# Substitutions in a nanobody against the phosphohistidine phosphatase SixA

The starting design is a 112-residue nanobody, modelled with all three CDR loops against a patch of helix, strand and loop on bacterial SixA. Every structure and outcome here is a prediction, and none rests on a binding measurement.

SixA sequence: MRELYLLRHAKSSWDDPALADHDRPLSGRGERAAPLMGRYMAEQGLFPDHVLVSPARRTRRTWKLLASELGQGYSEAEFHDDIYNASADRLLTLLRQVPDDVARVLLVGHNPGLEDLASSLADEDSDADAAARMREKYPTAALACFEVQEQWSALDHGTACLTRFVVPRALEMDAE

Starting nanobody sequence: EVQLVESGGGLVQAGGSLRLSCVASGITIRYRAIAWYRQPPGNERDWVATIVGSYTTYADSVKGRFTVSRDNAKNTLYLQMNSLEPEDTATYYCWDEFREIWGQGTLVTVSS

In silico complex, binder last:
Amino acid sequence: MRELYLLRHAKSSWDDPALADHDRPLSGRGERAAPLMGRYMAEQGLFPDHVLVSPARRTRRTWKLLASELGQGYSEAEFHDDIYNASADRLLTLLRQVPDDVARVLLVGHNPGLEDLASSLADEDSDADAAARMREKYPTAALACFEVQEQWSALDHGTACLTRFVVPRALEMDAE
Amino acid sequence: EVQLVESGGGLVQAGGSLRLSCVASGITIRYRAIAWYRQPPGNERDWVATIVGSYTTYADSVKGRFTVSRDNAKNTLYLQMNSLEPEDTATYYCWDEFREIWGQGTLVTVSS
């Protein structure tokens, strides 16, 4: 059984208008949210063995902070241009190229392509509450977790089971 | 184990050119965010340039003179330095952003 984790980058800042979009940093809220999501993943045993990250500063920083909470049991990230502000179809094409012996994929990307992909993948057996919450809003640092029954090359619309949708605000009261 | 090894430093006349290399092992440089830094004598390390994917960024002091590139087959990052000035004299380092790992550095001396 394969698993797919779709993470939207944490909240970014527009404080410096001279910066290109690619170079925007995380906000203070984003800097706090990323490690919370990492701790959640570690506590739930969600350790990716293949990590694909957009090259943007905000996605790289989100991953770095999240990974600090996962310890040493995960794969190094690969930064792929194809993820930066990508459409759902572009993300799907990238995911279909993952080797079939990979069990757990984390992708760190951007909306709207990320939320569009997540909504497209969810099958009719998906957790109904998680799917409804995901389709209502996919905020920064939100995590969608899917079970993928087939090989990566067969990934398509309606071929994955959404099992969880977790947002950082739901975890903030547990930060103590 | 991640290792970064710089080479190509040396003595060059002002206005000249030099190409530095950073050979990586333990990572696939194609997929990493790697930067060049330099440390002038008696000073702190200054950021020079970063490459990640197809994206490159440069410090204002080197824009138009320095170019970062990589050879994925050799797992090697390059810094092409043109129109060198005495102020470019420094030990040059490559740096892996994620692991925060430095190379040993290579000395560049630009004489007037």

Numbering runs sequentially along each chain, without an antibody scheme. CDR1 lies along the target's strand from E78 to H80, CDR2 reaches its P55, D81 and Y84, and CDR3 meets its helical R60 and K64 and the nearby loop residue E76. Each variant makes one substitution in the parent, the best design so far.

## A33G

The nanobody's A33, in CDR1, rests against target R60. How does binding fare with A33G?

It is predicted to be impaired. Glycine only grazes target F79, and although binder R99 settles against target E76, binder E97 and E100 each lose a contact with target K64. The methyl group probably helps seat the neighbouring loops.

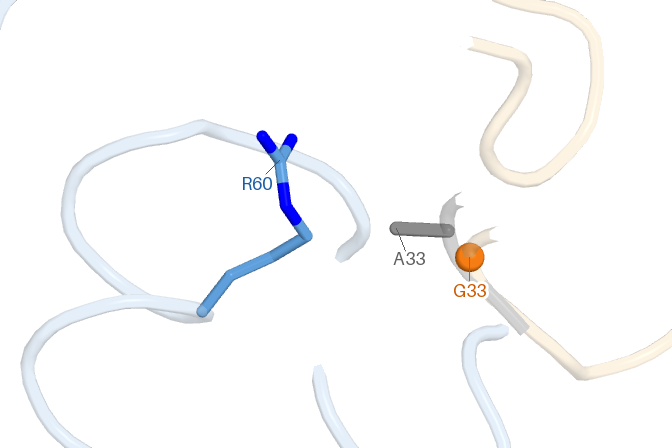
A33G beside target R60, with the old side chain in gray, the new one in orange and target residues in blue. Only one of the repeated predictions is pictured each time, with dashes for its possible hydrogen bonds; the text follows the consensus of the predictions, so the two can differ.

## S54K

In CDR2, S54 hydrogen-bonds to target D81 through both backbone and side chain. What happens to binding in the S54K variant?

Predicted binding stays about level, so the parent remains. Lysine keeps the backbone bond and lies against D81 without forming a salt bridge, while binder R99 adds contact with target E76. The serine hydroxyl appears replaceable.

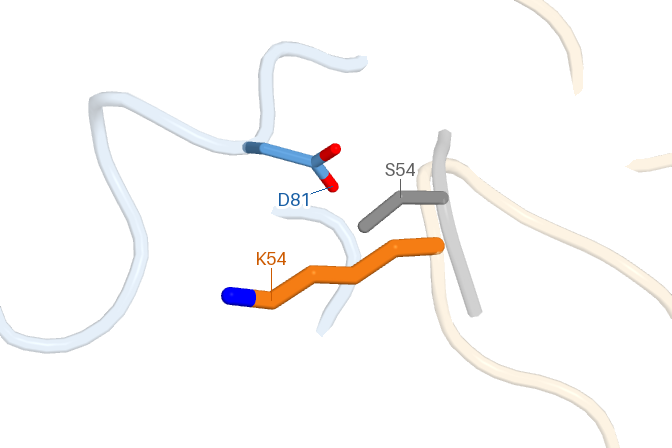
S54K with target D81.

## R32Q

CDR1's R32 forms a salt bridge with target E76. How would R32Q change engagement with the target?

It strengthens modelled engagement, and this variant becomes the parent. Glutamine exchanges the salt bridge for a hydrogen bond to the backbone of target A77. Because binder R99 already pairs with E76, a second positive charge may offer less than a neutral backbone bond.

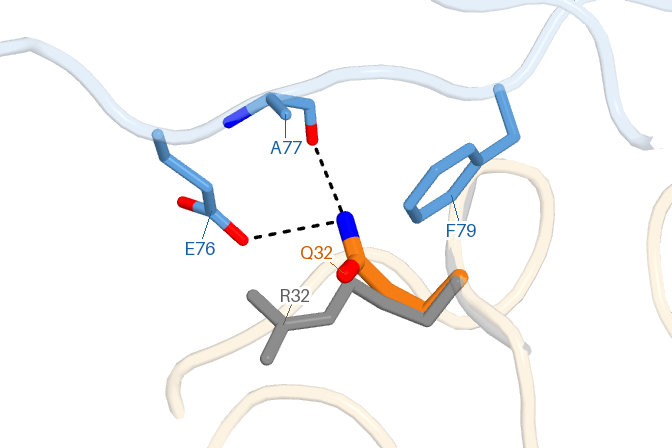
R32Q with target E76, A77 and F79.

## E97D

E97, in CDR3, makes a salt bridge with target R60 and a backbone hydrogen bond to target K64. What is the binding outcome of E97D?

Predicted binding is severely impaired. The backbone bond survives, but the salt bridge disappears. Aspartate has the same charge on a side chain one carbon shorter, which suggests that reach is essential.

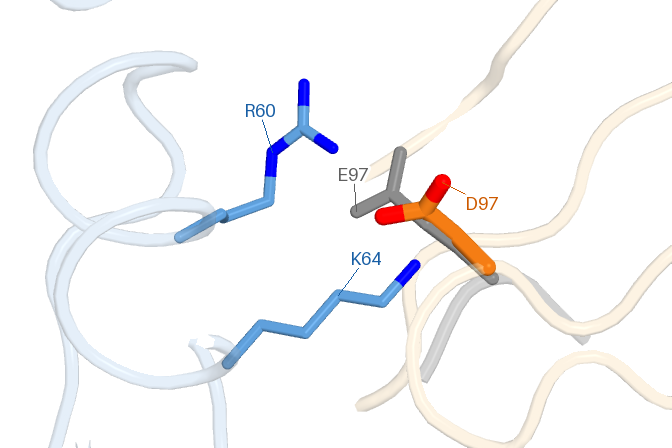
E97D with target R60 and K64.

## E97G

The parent still has E97 linking target R60 and K64. What happens to binding with E97G?

It is expected to fall sharply. Again the backbone bond stays and the salt bridge goes. Binder A33 gains contact with target F79, but binder Q32 loses its bond to A77, and binder F98 leaves target A67 and Y74. Both substitutions at 97 point to the R60 salt bridge as an anchor.

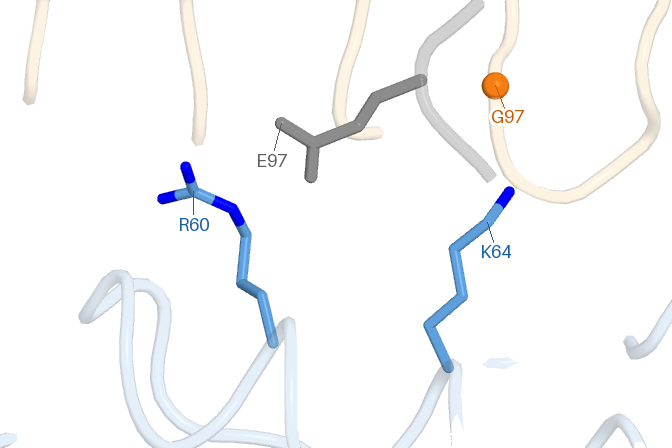
E97G with target R60 and K64.

## Y55D

The nanobody's Y55, in CDR2, nestles among the target's H22, P55, D81 and Y84. How would Y55D alter engagement?

It greatly weakens modelled engagement. Aspartate touches and hydrogen-bonds to H22, but gives up the other partners and sits near the like charge of target D23. Lost ring contact and repulsion probably both contribute.

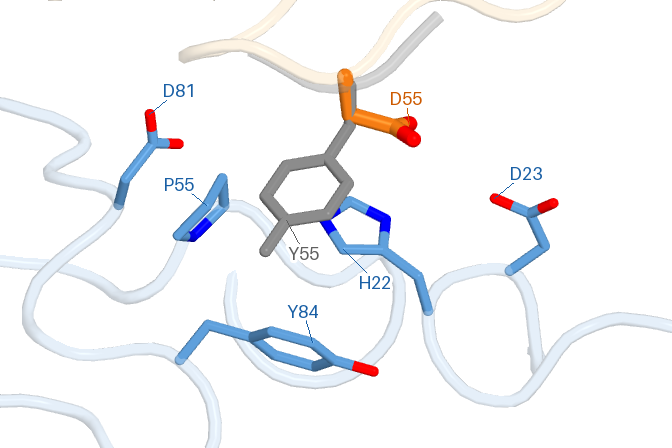
Y55D with target H22, D23, P55, D81 and Y84.

## R99Y

CDR3's R99 holds a salt bridge to target E76. How does binding fare with R99Y?

It is predicted to be much poorer. Tyrosine hardly reaches E76, and binder Q32 loses its bond to target A77. With position 32 already neutral, this removes the remaining charge partner for E76, a plausible cause of the drop.

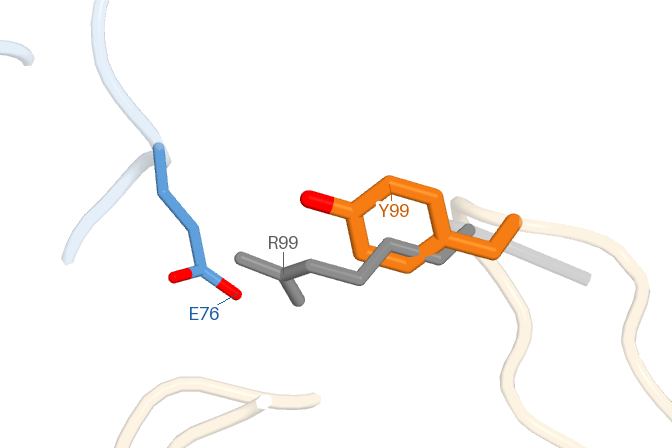
R99Y with target E76.

## T57I

In the current parent, CDR2's T57 hydrogen-bonds to target D23. What happens to binding in the T57I variant?

It likely goes down, according to the model. Isoleucine touches D23 but cannot hydrogen-bond with its side chain. A larger hydrocarbon group may be a poor neighbour for a carboxylate that prefers water or polar partners.

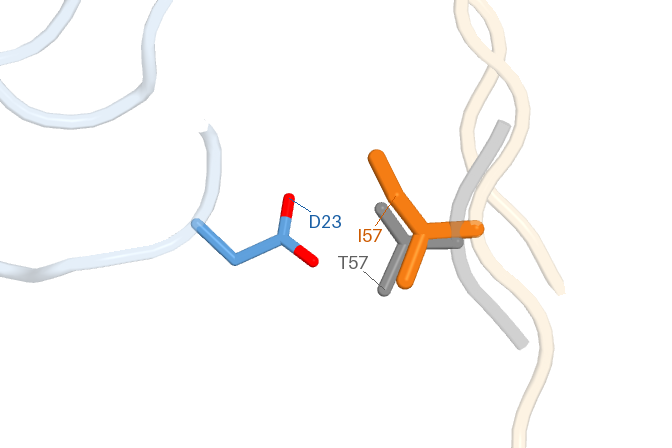
T57I with target D23.

## S54F

Binder S54 still offers backbone and side-chain hydrogen bonds to target D81. How would S54F affect engagement?

It weakens predicted engagement. Phenylalanine keeps the backbone bond and leans on D81, much as lysine did, so the contacts alone do not explain their different outcomes. Perhaps this acidic spot accepts a flexible cation more readily than a rigid, nonpolar ring.

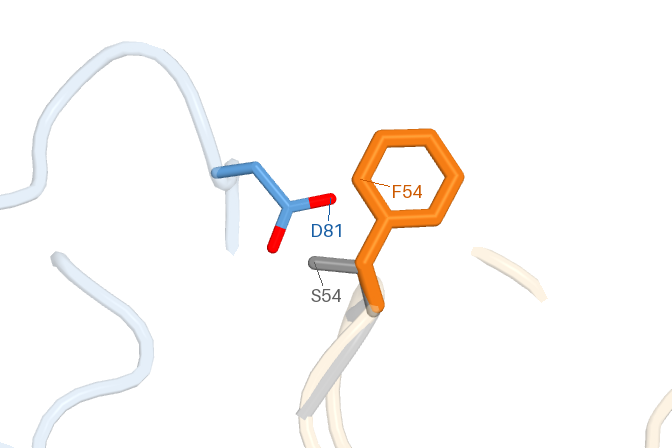
S54F with target D81.

## Y55F

Binder Y55 again starts among the target's H22, P55, D81 and Y84. What is the binding outcome of Y55F?

Predicted binding improves, and F55 joins Q32 in the new parent. The ring retains H22, P55 and Y84 while releasing D81. Taken with Y55D, this suggests that the ring does the useful work, and that the hydroxyl may have cost more to shield from water than it returned.

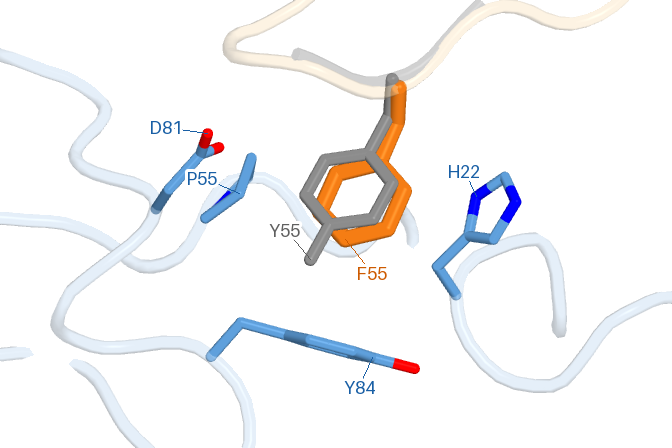
Y55F with target H22, P55, D81 and Y84.

## G53D

G53, in CDR2, only brushes target D81. What happens to binding with G53D?

It is expected to drop steeply. Aspartate presses against D81 and hydrogen-bonds to its backbone, and binder F55 now touches D81 too. However, two negative charges end up close together, and their repulsion probably outweighs the added contacts.

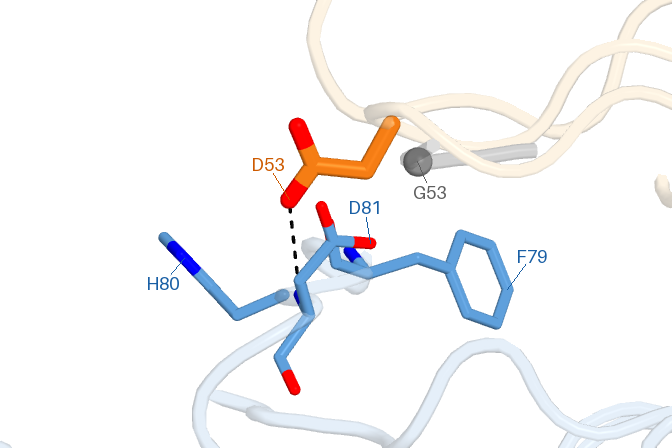
G53D with target F79, H80 and D81.

## T57L

In this parent, binder T57 rests against target D23 without the earlier hydrogen bond. How would T57L change engagement?

It weakens modelled engagement. Leucine also touches D23, so the contacts show no clear cause. With no hydrogen bond to lose this time, the explanation that best fits both leucine and isoleucine is that nonpolar bulk is unwelcome beside this aspartate.

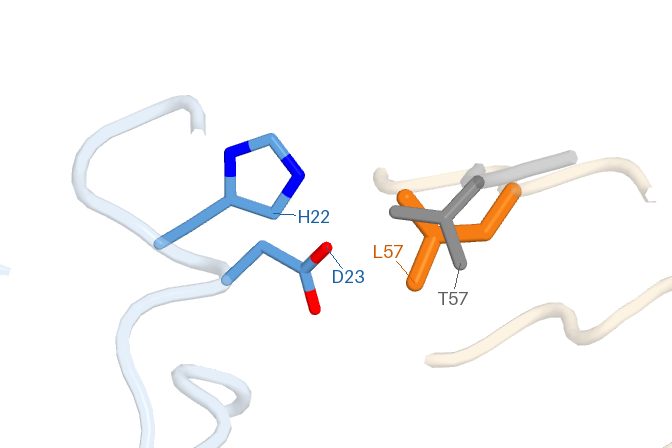
T57L with target H22 and D23.

## Y31N

CDR1's Y31 lies against target E78 and H80 and shares a backbone-to-backbone hydrogen bond with target F79. How does binding fare with Y31N?

It is predicted to be badly impaired. Asparagine retains only the E78 contact. The broad ring probably holds the loop against the strand, which would explain why changing a side chain also costs a backbone bond.

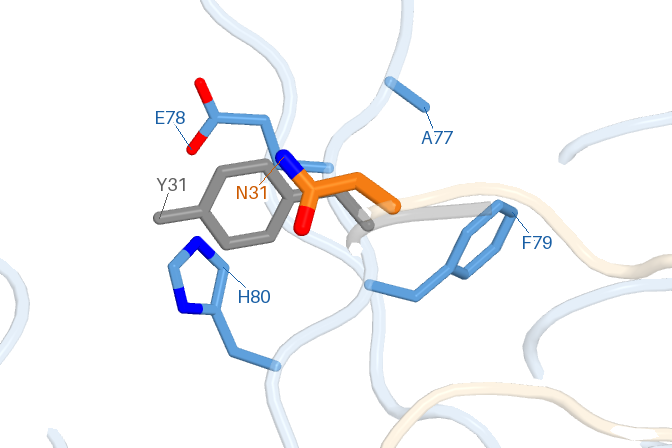
Y31N with target A77, E78, F79 and H80.

## G53S

The parent keeps G53, with its faint touch on target D81. What happens to binding in the G53S variant?

Predicted binding goes down, though less than with aspartate. Serine meets the target's P55 and hydrogen-bonds to its F79 backbone. Those gains do not account for the decline; tucking a polar group into this space may carry a cost of its own.

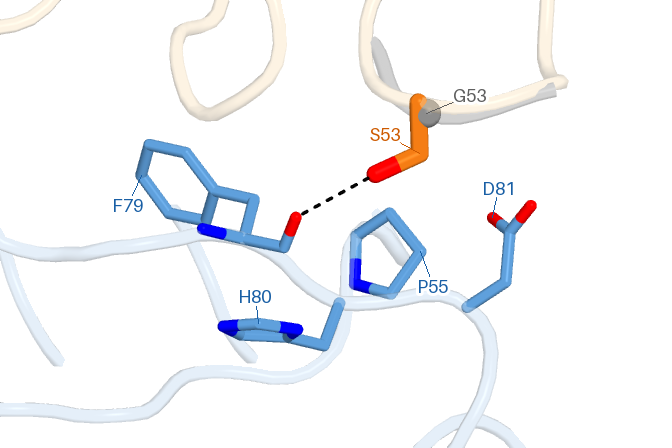
G53S with target P55, F79, H80 and D81.

## F98M

In CDR3, F98 now sits against the target's helical W63, K64 and A67. How would F98M alter engagement?

It strengthens predicted engagement, and M98 is carried forward. Methionine keeps K64 and exchanges W63 and A67 for target F79, which binder A33 now also touches. A flexible nonpolar side chain may fit between helix and strand better than a rigid ring.

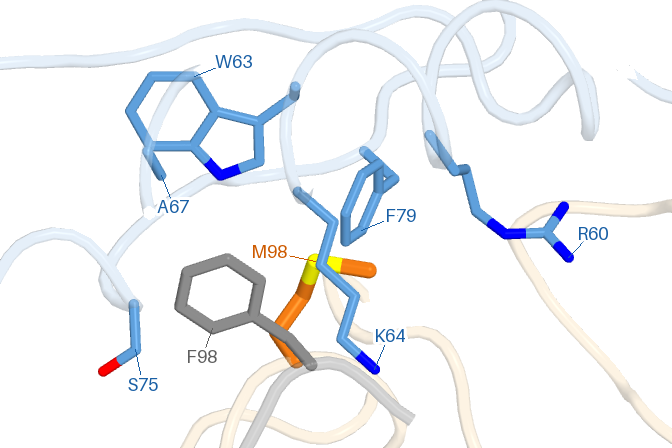
F98M with target R60, W63, K64, A67, S75 and F79.

## G53A

Binder G53 still makes only glancing contact with target D81. What is the binding outcome of G53A?

Predicted binding is essentially unchanged, and glycine stays. The added methyl group reaches the target's P55 with no evident benefit. Compared with serine and aspartate, this suggests room for a very small side chain, provided it is nonpolar.

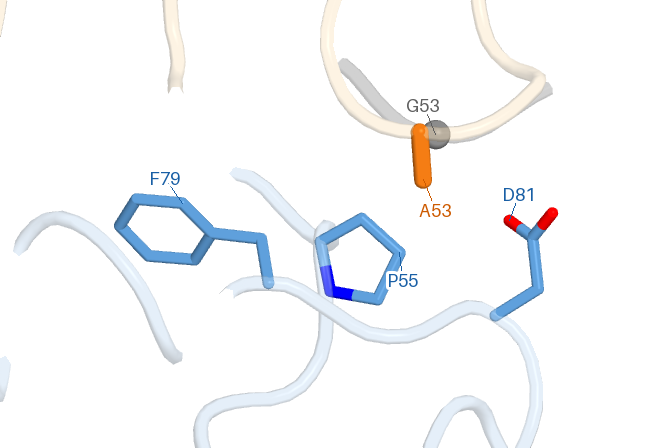
G53A with target P55, F79 and D81.

## S54K revisited

The parent now carries R32Q/Y55F/F98M, and its S54 bonds to target D81 as before. What happens to binding with S54K in this setting?

It likely stays put, the model indicates, so serine is retained. Lysine again keeps the backbone bond and lies along D81. The same result in different parents supports the inference that the side-chain hydrogen bond is dispensable.

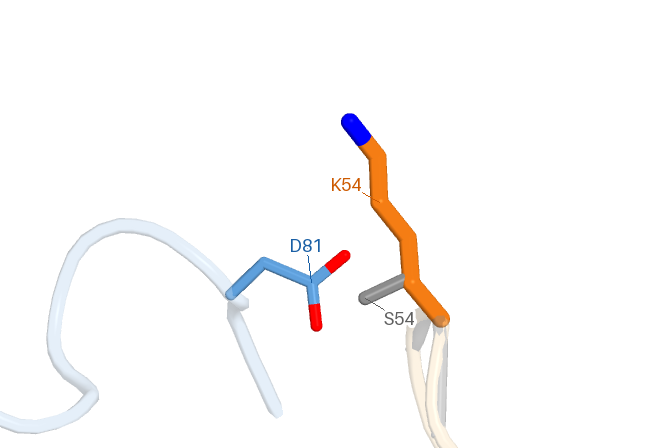
S54K in the R32Q/Y55F/F98M parent, with target D81.

## The resulting design

The best design overall is R32Q/Y55F/F98M. Its predicted binding is far better than that of the starting nanobody, and its interface is modelled with confidence.

Final nanobody sequence: EVQLVESGGGLVQAGGSLRLSCVASGITIRYQAIAWYRQPPGNERDWVATIVGSFTTYADSVKGRFTVSRDNAKNTLYLQMNSLEPEDTATYYCWDEMREIWGQGTLVTVSS

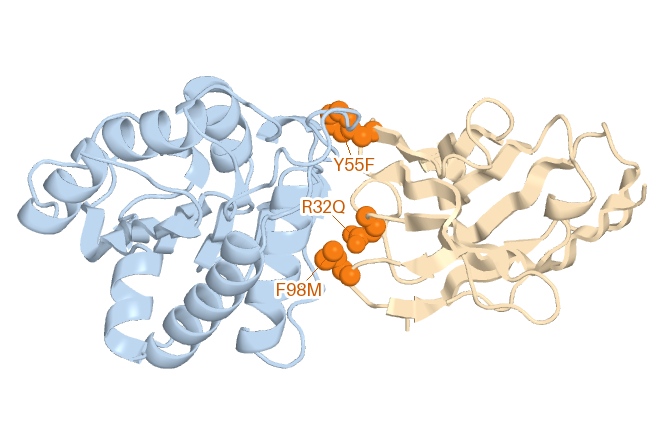
The whole final complex, with the target in pale blue, the binder in pale orange and side chains that differ from the start as orange spheres.

## What SixA wants from a binder

The predictions favor an interface carried by binder positions 31, 55, 97 and 99. Position 31 wants a broad ring such as tyrosine along the target's strand, and 55 a phenylalanine among the target's H22, P55 and Y84. Position 97 needs glutamate's charge and length to reach target R60. Arginine is preferred to tyrosine at 99, although in the final model it contacts target S75, bonding to its backbone, in place of E76.

Around these, the models favor glutamine at 32 for the target's A77 backbone, and alanine at 33 and methionine at 98 against its F79. Position 53 is best kept glycine or alanine, while 54 accepts serine or lysine. Binder V52 and E100 also contact the target but were never varied.

The predictions argue against acidic residues near target D23 and D81, bulky nonpolar side chains at binder 54 and 57, polar ones at 53, and shortening the side chains at 31, 33 or 97. An added hydrogen bond is no guarantee of stronger predicted binding, especially when it brings like charges together.